# Nanobody substitutions against a Haliscomenobacter response regulator

Target, a response regulator transcription factor from Haliscomenobacter (possibly a single domain): MKILICESEEVLLAAIEFRLRKQGFAVAFCKKKASVEEHVLKEDPDLVLIDLDMGKQSGLEIVRLVQQLQGPKAKTLLLADPDEEEKIVEGFAIGINDFLSKPFKPAELILRVRRILGK

Starting nanobody, numbered sequentially along its chain: QVKLQESGGGLVQPGESLTLSCAVSVRLSSFVVLGWYRQAPGKQREMVASILDDGKTIYLDSVKGRFTVSRDNTKNTVKLQMNSLKPEDTAIYYCNARLRIRGTTYQYWGQGTQVTVSS

This is the structural model for those sequences.
């Protein structure tokens, strides 16, 4: 099972990577220089972790691209700040599988990932 | 039903060229992404080349400059021109299409064609 992480905060990214790899997941990252399309096609992920605040590009636009490219194969999990409720509601309207409010415990992330992937 | 049929595989010497062709049973304008994947014995399947509906092309780094993906909507074919072939290009090559039907994306695969570059 491969997880593609679209997160710009390096400390959070490292913590997420470490915990997911310990659970046996393969992990890849969205690099700033490559397009989301390129990452999705090359990595063929089972789940995409998407921070709503990716700086230049909205996390919701990334969700739309993932769904356009992967269809029902790809699952999406949003990471959101507590004050982003309207964007989370929009995320569910476009079809995300779940969300997780920051700050979160690593165990919460793992439980959601496992539930989404049927593990 | 969407059907993909590859042709053009074979045995070649290093440095030679091959052209793979994929006949598609529906109009190519219906696809979101068309492309080629390969799988060598004991390895995971990897994306080799893709062409998006806006004409953007994406290549595996190790084949950039040697391989060219193209489509011919008139003949309903997708082609992969493979130049300067190397033994490490030996694999089964699969045509892949991602088609959007009523807002959902479906992925289709061909049966594969063997490409062997002698060592």
């Amino acid at each position: 099972m491969k997880i593609l992480i679209c997160e710009s905060e390096e400390v959070l990214l490292a913590a997420i990577e470490f915990r997911l790899r310990k659970q046996g997941f393969a992990v890849a990252f969205c690099k700033k220089k490559a397009s989301v399309e390129e990452h999705v096609l090359k990595e063929d992920p089972d789940l995409v972790l998407i921070d709503l605040d990716m700086g230049k590009q909205s996390g919701l636009e990334i969700v739309r691209l993932v769904q356009q490219l992967q269809g029902p194969k790809a699952k999406t999990l949003l990471l959101a700040d507590p004050d982003e409720e309207e964007k989370i509601v929009e995320g569910f309207a476009i079809g995300i599988n779940d969300f997780l409010s920051k700050p979160f415990k690593p165990a919460e992330l793992i439980l959601r990932v496992r539930r989404i992937l049927g593990k | 039903q969407v059907k993909l049929q590859e042709s053009g595989g074979g045995l070649v010497q290093p440095g030679e060229s091959l052209t793979l062709s994929c006949a598609v049973s529906v109009r190519l304008s219906s696809f979101v992404v068309l492309g080629w994947y390969r799988q060598a014995p004991g390895k995971q399947r990897e994306m080799v080349a893709s062409i998006l509906d806006d004409g953007k092309t994406i290549y595996l780094d190790s084949v950039k400059g040697r391989f060219t993906v193209s489509r011919d909507n008139t003949k309903n074919t997708v082609k992969l021109q493979m130049n300067s072939l190397k033994p490490e290009d030996t694999a089964i090559y699969y045509c892949n299409a991602r088609l959007r039907i009523r807002g959902t994306t479906y992925q289709y695969w061909g049966q594969g064609t063997q490409v062997t570059v002698s060592s």

All structures and binding effects described here, however plausible, are computed and have not been measured.

## 1. R100->A

R100->A, in the binder's CDR3, is predicted to impair binding. The arginine only grazes target Q68, yet the alanine mutant cannot be docked with confidence. So light a contact hardly explains the loss. The starting design remains the incumbent, the best design so far and the basis for the next mutant.

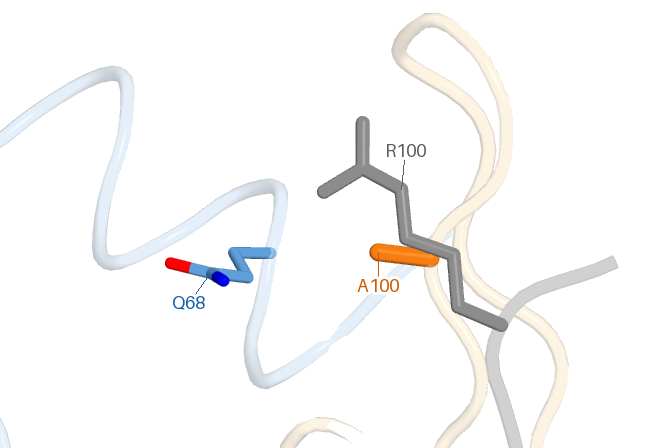
R100->A near target Q68, with the old side chain in gray, the new one in orange and target residues in blue. Here and below, any dashes link polar atoms that lie close in one sampled model; some don't hold up in repeat predictions, and the text doesn't count them.

## 2. T104->S

With T104->S in CDR3, predicted affinity decreases. The binder's threonine rests against P72 in a target loop, whereas the serine mutant has no reliable placement. Serine keeps the hydroxyl but lacks the methyl group, which may supply useful nonpolar contact with the proline ring.

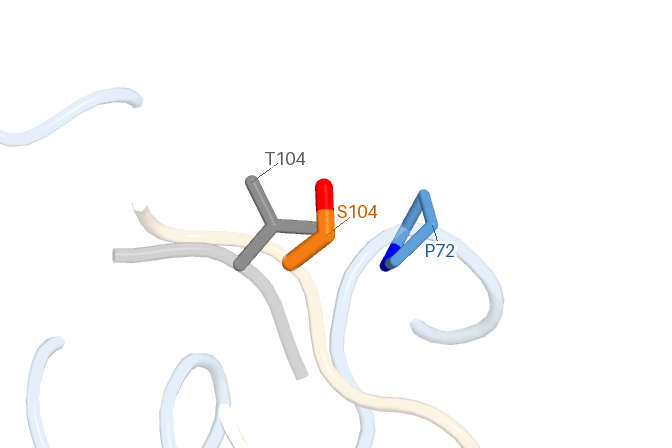
T104->S beside target P72.

## 3. T105->L

The predicted effect of T105->L, also in CDR3, is negative. Binder T105 hydrogen-bonds to the backbone of target Q68 and lies against Q70. Leucine is bulkier and has no hydroxyl, so it probably suits this polar helix end poorly. The mutant's binding mode is uncertain.

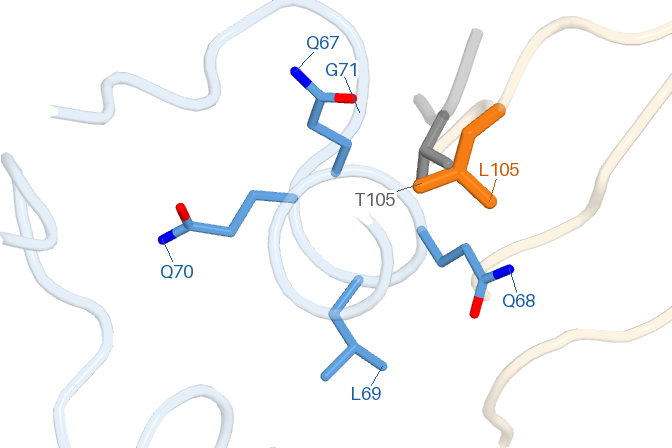
T105->L with target residues Q67 through G71.

## 4. L99->E

The CDR3 substitution L99->E is expected to reduce affinity. Binder L99 has no persistent contact with the target, so the contacts do not explain why the glutamate mutant lacks a dependable pose. The new charge might disturb the loop itself.

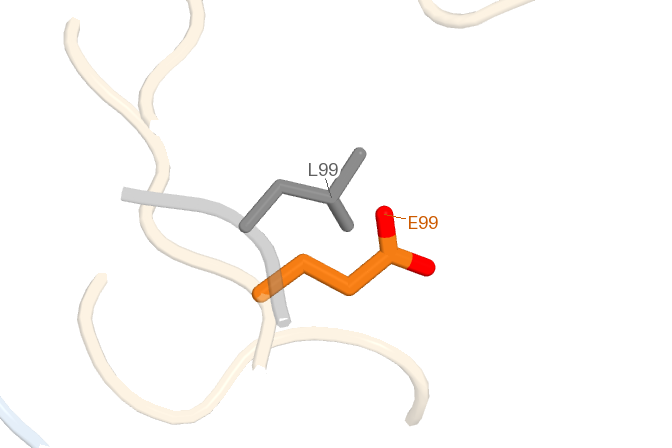
L99->E, with no target residue near enough to be drawn.

## 5. Y59->W

Y59->W, in the binder's CDR2 region, is predicted to improve binding. Tyrosine and tryptophan both merely brush target K42, leaving no new contact at this position to account for the gain. The larger ring may act indirectly, by supporting neighboring binder residues. This mutant becomes the incumbent.

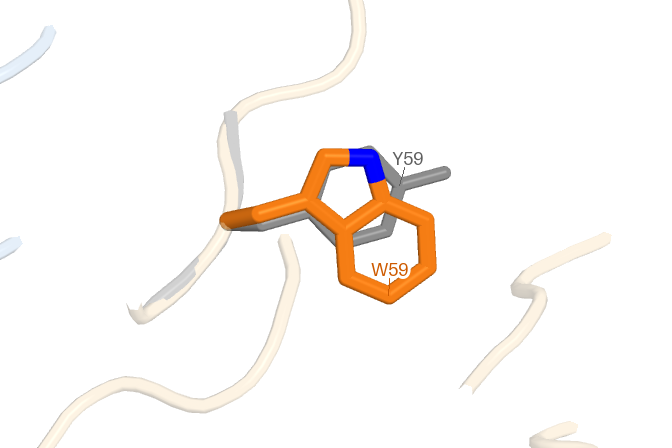
Y59->W, with no target residue within drawing range.

## 6. V32->T

Predicted affinity decreases sharply with V32->T in CDR1. The binder's valine lightly touches target Q68 and L69, while the threonine mutant finds no convincing pose. The two side chains have nearly the same shape, which suggests that a hydroxyl in place of a methyl is unwelcome here.

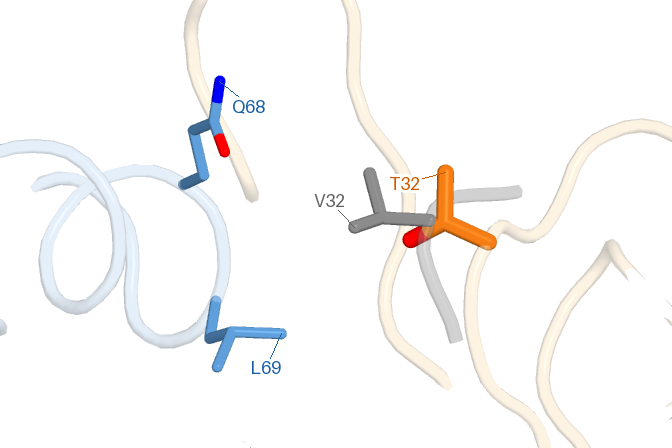
V32->T beside target Q68 and L69.

## 7. R98->V

R98->V, in CDR3, is expected to reduce affinity greatly. In the incumbent, binder R98 lies against target L41, forms a salt bridge with D44, and hydrogen-bonds to Q70 and the L69 backbone. Valine has neither the reach nor the charged tip for those polar interactions, a likely reason that the mutant cannot be placed reliably.

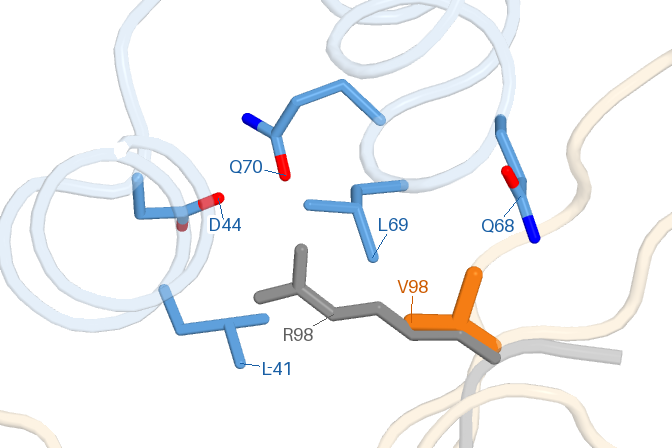
R98->V laid onto the incumbent's pose, with target L41, D44, Q68, L69 and Q70.

## 8. W59->D and Q107->T

Together, W59->D in CDR2 and Q107->T in CDR3 have a strongly negative predicted effect. Binder W59 grazes target K42, and binder Q107 hydrogen-bonds to target Q70. No trustworthy pose emerges for the mutant. Threonine may be too short to keep that bond, and aspartate removes a large aromatic ring, but the two effects cannot be separated.

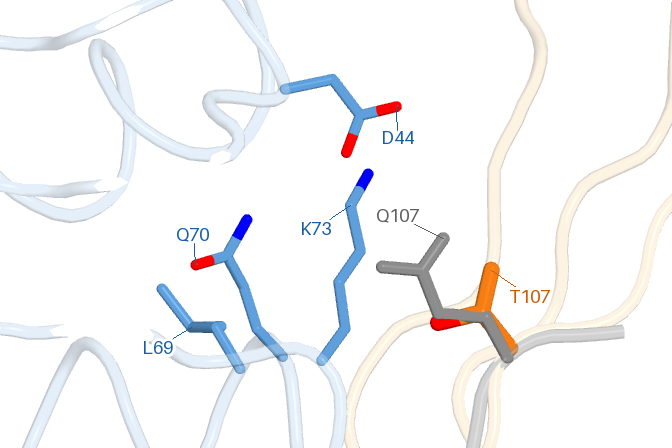
Q107->T with target D44, L69, Q70 and K73.

## 9. V32->S

V32->S in CDR1 is predicted to impair binding severely. The binder valine's light contacts with target Q68 and L69 give way to an unresolved binding mode. Serine and threonine differ in size but fare similarly, so their shared polarity is the likelier problem.

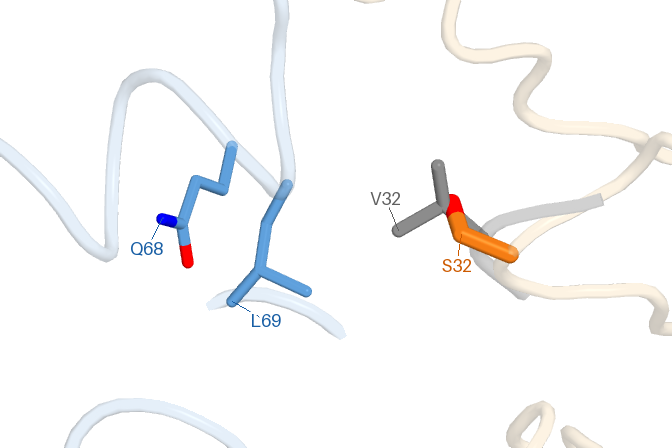
V32->S near target Q68 and L69.

## 10. L52->D

For L52->D in CDR2, predicted affinity decreases steeply. The binder's leucine sits against target E37, and the aspartate mutant has no well-supported pose. Aspartate gives up nonpolar surface and would bring a negative charge close to the glutamate, probably causing repulsion.

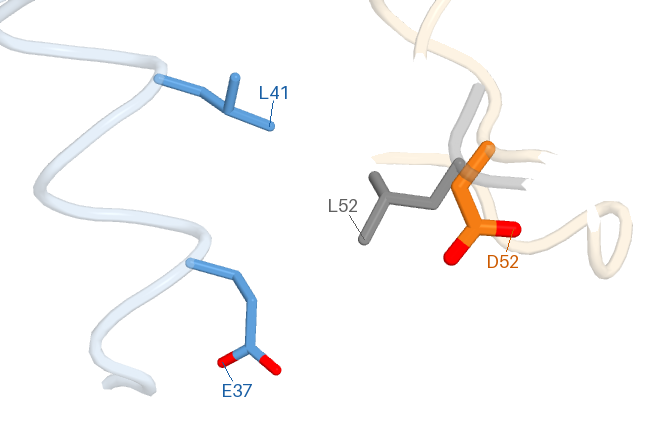
L52->D superimposed on the incumbent's pose, with target E37 and L41.

## 11. R102->G

The CDR3 substitution R102->G has a large negative predicted effect. Binder R102 makes no lasting target contact, so no lost interaction explains the mutant's uncertain placement. Glycine may loosen the loop, or the positive charge may matter at a distance.

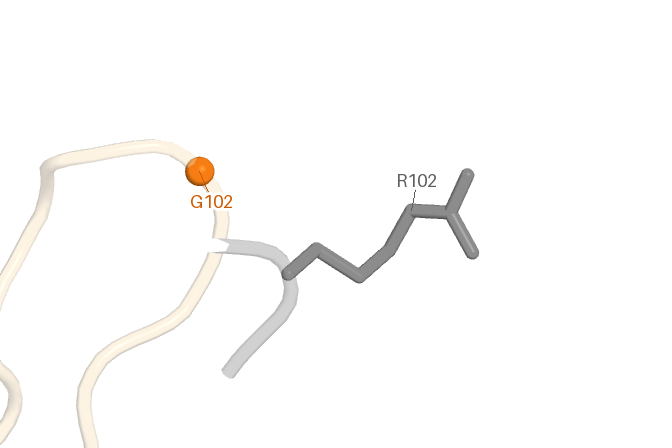
R102->G, with no target residue close enough to appear.

## 12. V33->A and L52->M

Combining V33->A in CDR1 with L52->M in CDR2 is expected to enhance affinity. Binder V33 presses against target L41, which alanine only skims. Meanwhile, binder M52 keeps the leucine's contact with target E37 and also reaches L41. The smaller alanine may make room for the flexible methionine, although neither substitution can be credited alone.

The predicted gain comes despite binder framework residue R45 now lying near the like charge of target K73. The double mutant, which retains W59, becomes the incumbent.

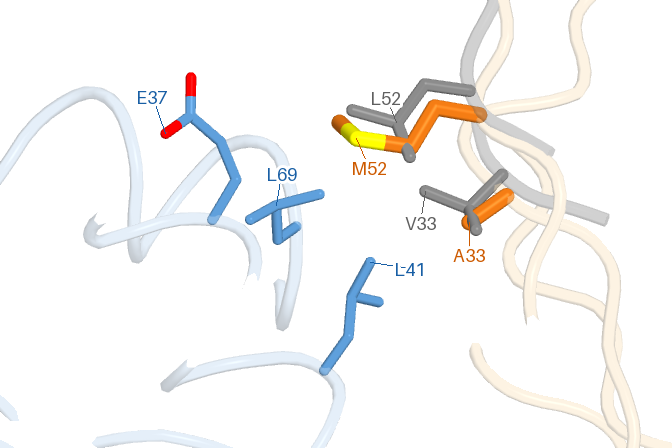
V33->A and L52->M with target E37, L41 and L69.

## 13. R98->S

R98->S in CDR3 is predicted to impair binding badly. The binder's arginine engages target L41, D44, L69 and Q70, but the serine mutant yields no credible pose. Serine can form hydrogen bonds, yet it is uncharged and presumably too short to span these partners.

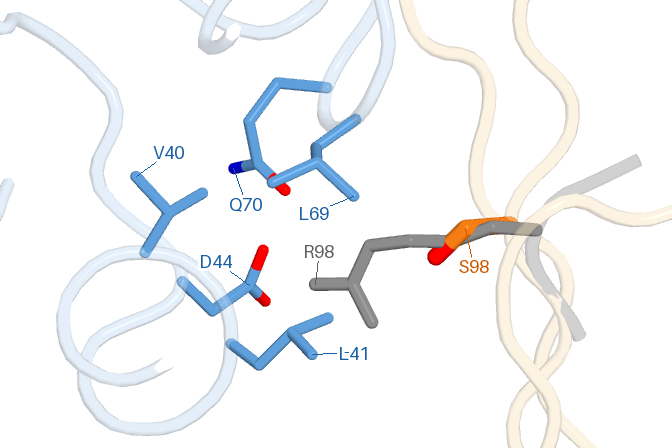
R98->S overlaid on the incumbent's pose, with target V40, L41, D44, L69 and Q70.

## 14. R98->D

With R98->D in CDR3, predicted affinity decreases greatly. An acid replaces the binder's salt-bridge partner for target D44, and the complex is no longer modelled with confidence. Repulsion may contribute, but neutral replacements fare poorly too, pointing to the loss of arginine as the common cause.

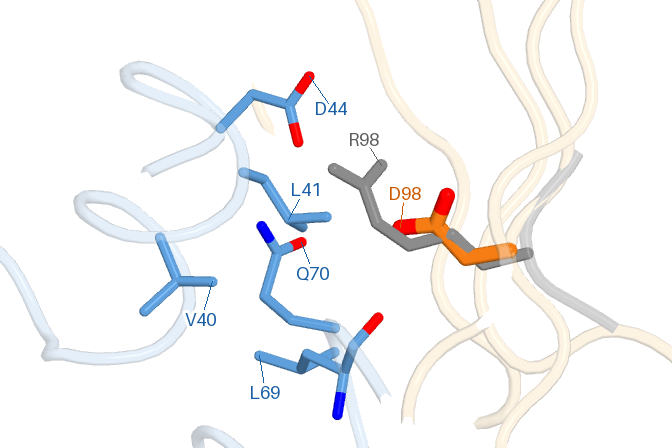
R98->D placed on the incumbent's pose, with target V40, L41, D44, L69 and Q70.

## 15. K56->V and R100->H

K56->V in CDR2, paired with R100->H in CDR3, is expected to reduce affinity substantially. Binder K56 and R100 make only glancing contacts, with target S35 and Q68 respectively, and the mutant's pose is undetermined. Both substitutions remove positive charge, which could matter near the target's acidic residues. The predicted loss with R100->A makes position 100 a suspect, but either change may be responsible.

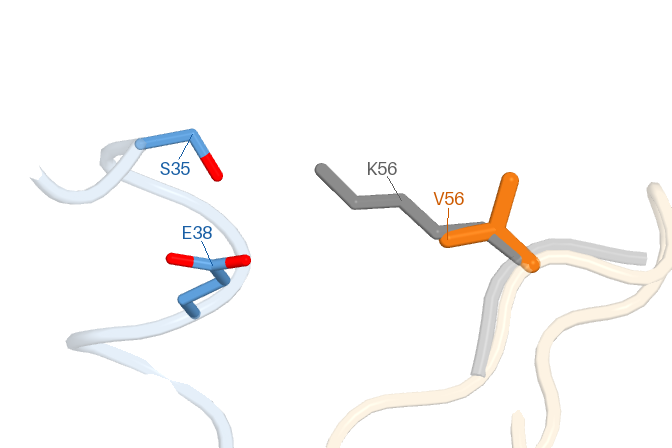
K56->V laid onto the incumbent's pose, with target S35 and E38.

## 16. I58->Y

Predicted affinity increases with I58->Y in CDR2. The incumbent's isoleucine rests on target E38. Tyrosine keeps that contact, extends across target E37 and L41, and hydrogen-bonds to E37. A ring tipped with a hydroxyl appears well suited to this partly acidic, partly nonpolar helix face. Nearby, binder M52 trades its contact with target L41 for one with L69. This mutant becomes the incumbent.

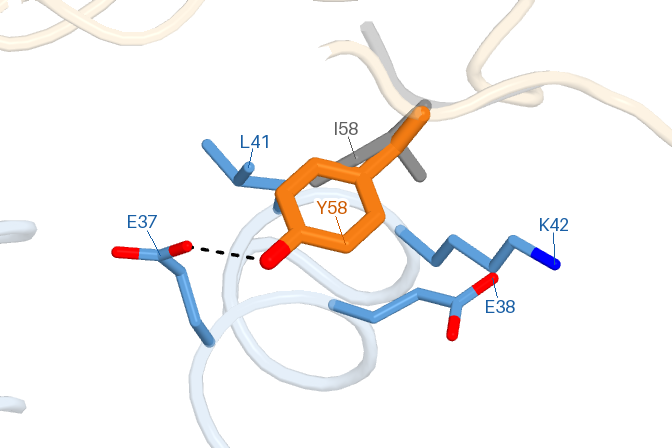
I58->Y with target E37, E38, L41 and K42.

## 17. Y58->W

The predicted effect of Y58->W in CDR2 is strongly negative. Binder Y58 covers target E37, E38 and L41, whereas the tryptophan mutant cannot be positioned with any assurance. Tryptophan lacks the hydroxyl that can bond to E37, but so does the better-tolerated isoleucine, so the wider ring probably also fits poorly.

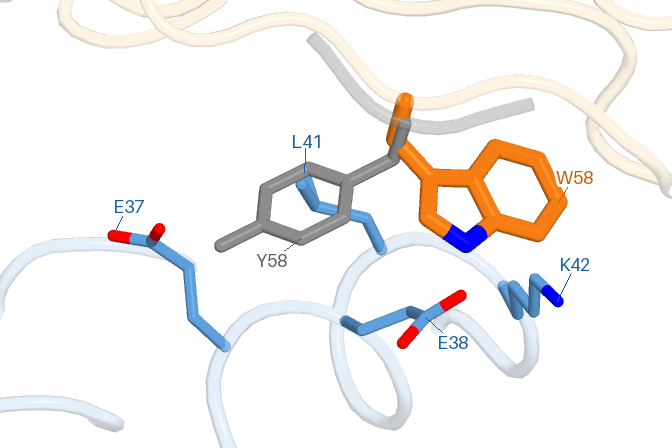
Y58->W superimposed on the incumbent's pose, with target E37, E38, L41 and K42.

## 18. R98->G

R98->G in CDR3 is expected to reduce affinity sharply. Glycine has no side chain to lie against target L41, pair with D44 or bond to L69 and Q70, and the mutant has no dependable pose. As with valine, serine and aspartate, the likely deficit is arginine's combination of length and positive charge.

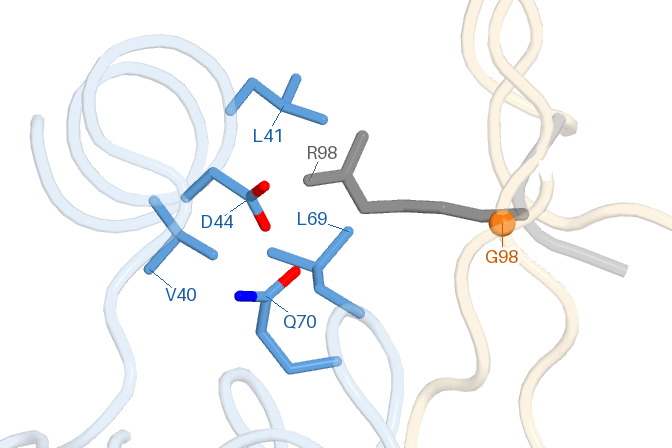
R98->G overlaid on the incumbent's pose, with target V40, L41, D44, L69 and Q70.

## The resulting design

The best design is mutant 16, which carries V33->A, L52->M, I58->Y and Y59->W. Its predicted affinity is far higher than that of the starting nanobody, and its interface is modelled with moderate confidence.

Final sequence: QVKLQESGGGLVQPGESLTLSCAVSVRLSSFVALGWYRQAPGKQREMVASIMDDGKTYWLDSVKGRFTVSRDNTKNTVKLQMNSLKPEDTAIYYCNARLRIRGTTYQYWGQGTQVTVSS

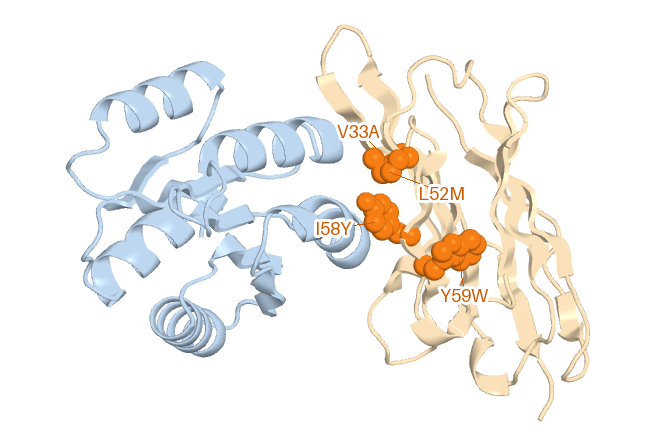
The whole final complex, with the target in pale blue, the binder in pale orange and side chains that differ from the start as orange spheres.

## What the target wants from a binder

The predictions favor a binder that covers target L41 and L69 with nonpolar surface and supplies polar partners for target E37, D44 and Q70.

On the polar side, they favor a long, positive arginine at binder position 98. Binder Q107 also hydrogen-bonds to target D44 and Q70, and binder R45 forms a salt bridge with D44. Threonine is preferred at binder positions 104 and 105, against target P72 and the Q68 backbone respectively.

Across the helix faces, the predictions favor tyrosine at binder position 58, nonpolar valine at 32, and methionine at 52 together with alanine at 33. Tryptophan is preferred at 59, though its role is unclear. Binder framework residues M47, against target L41 and K42, and Y37, bonded to the L41 backbone, also contribute contacts but are untested, as is R45.

The predictions argue against shortening binder R98 or placing a hydroxyl at binder position 32, an acid at 52, tryptophan at 58 or leucine at 105. They also favor keeping binder L99, R100 and R102, since even residues with little or no target contact can be costly to replace.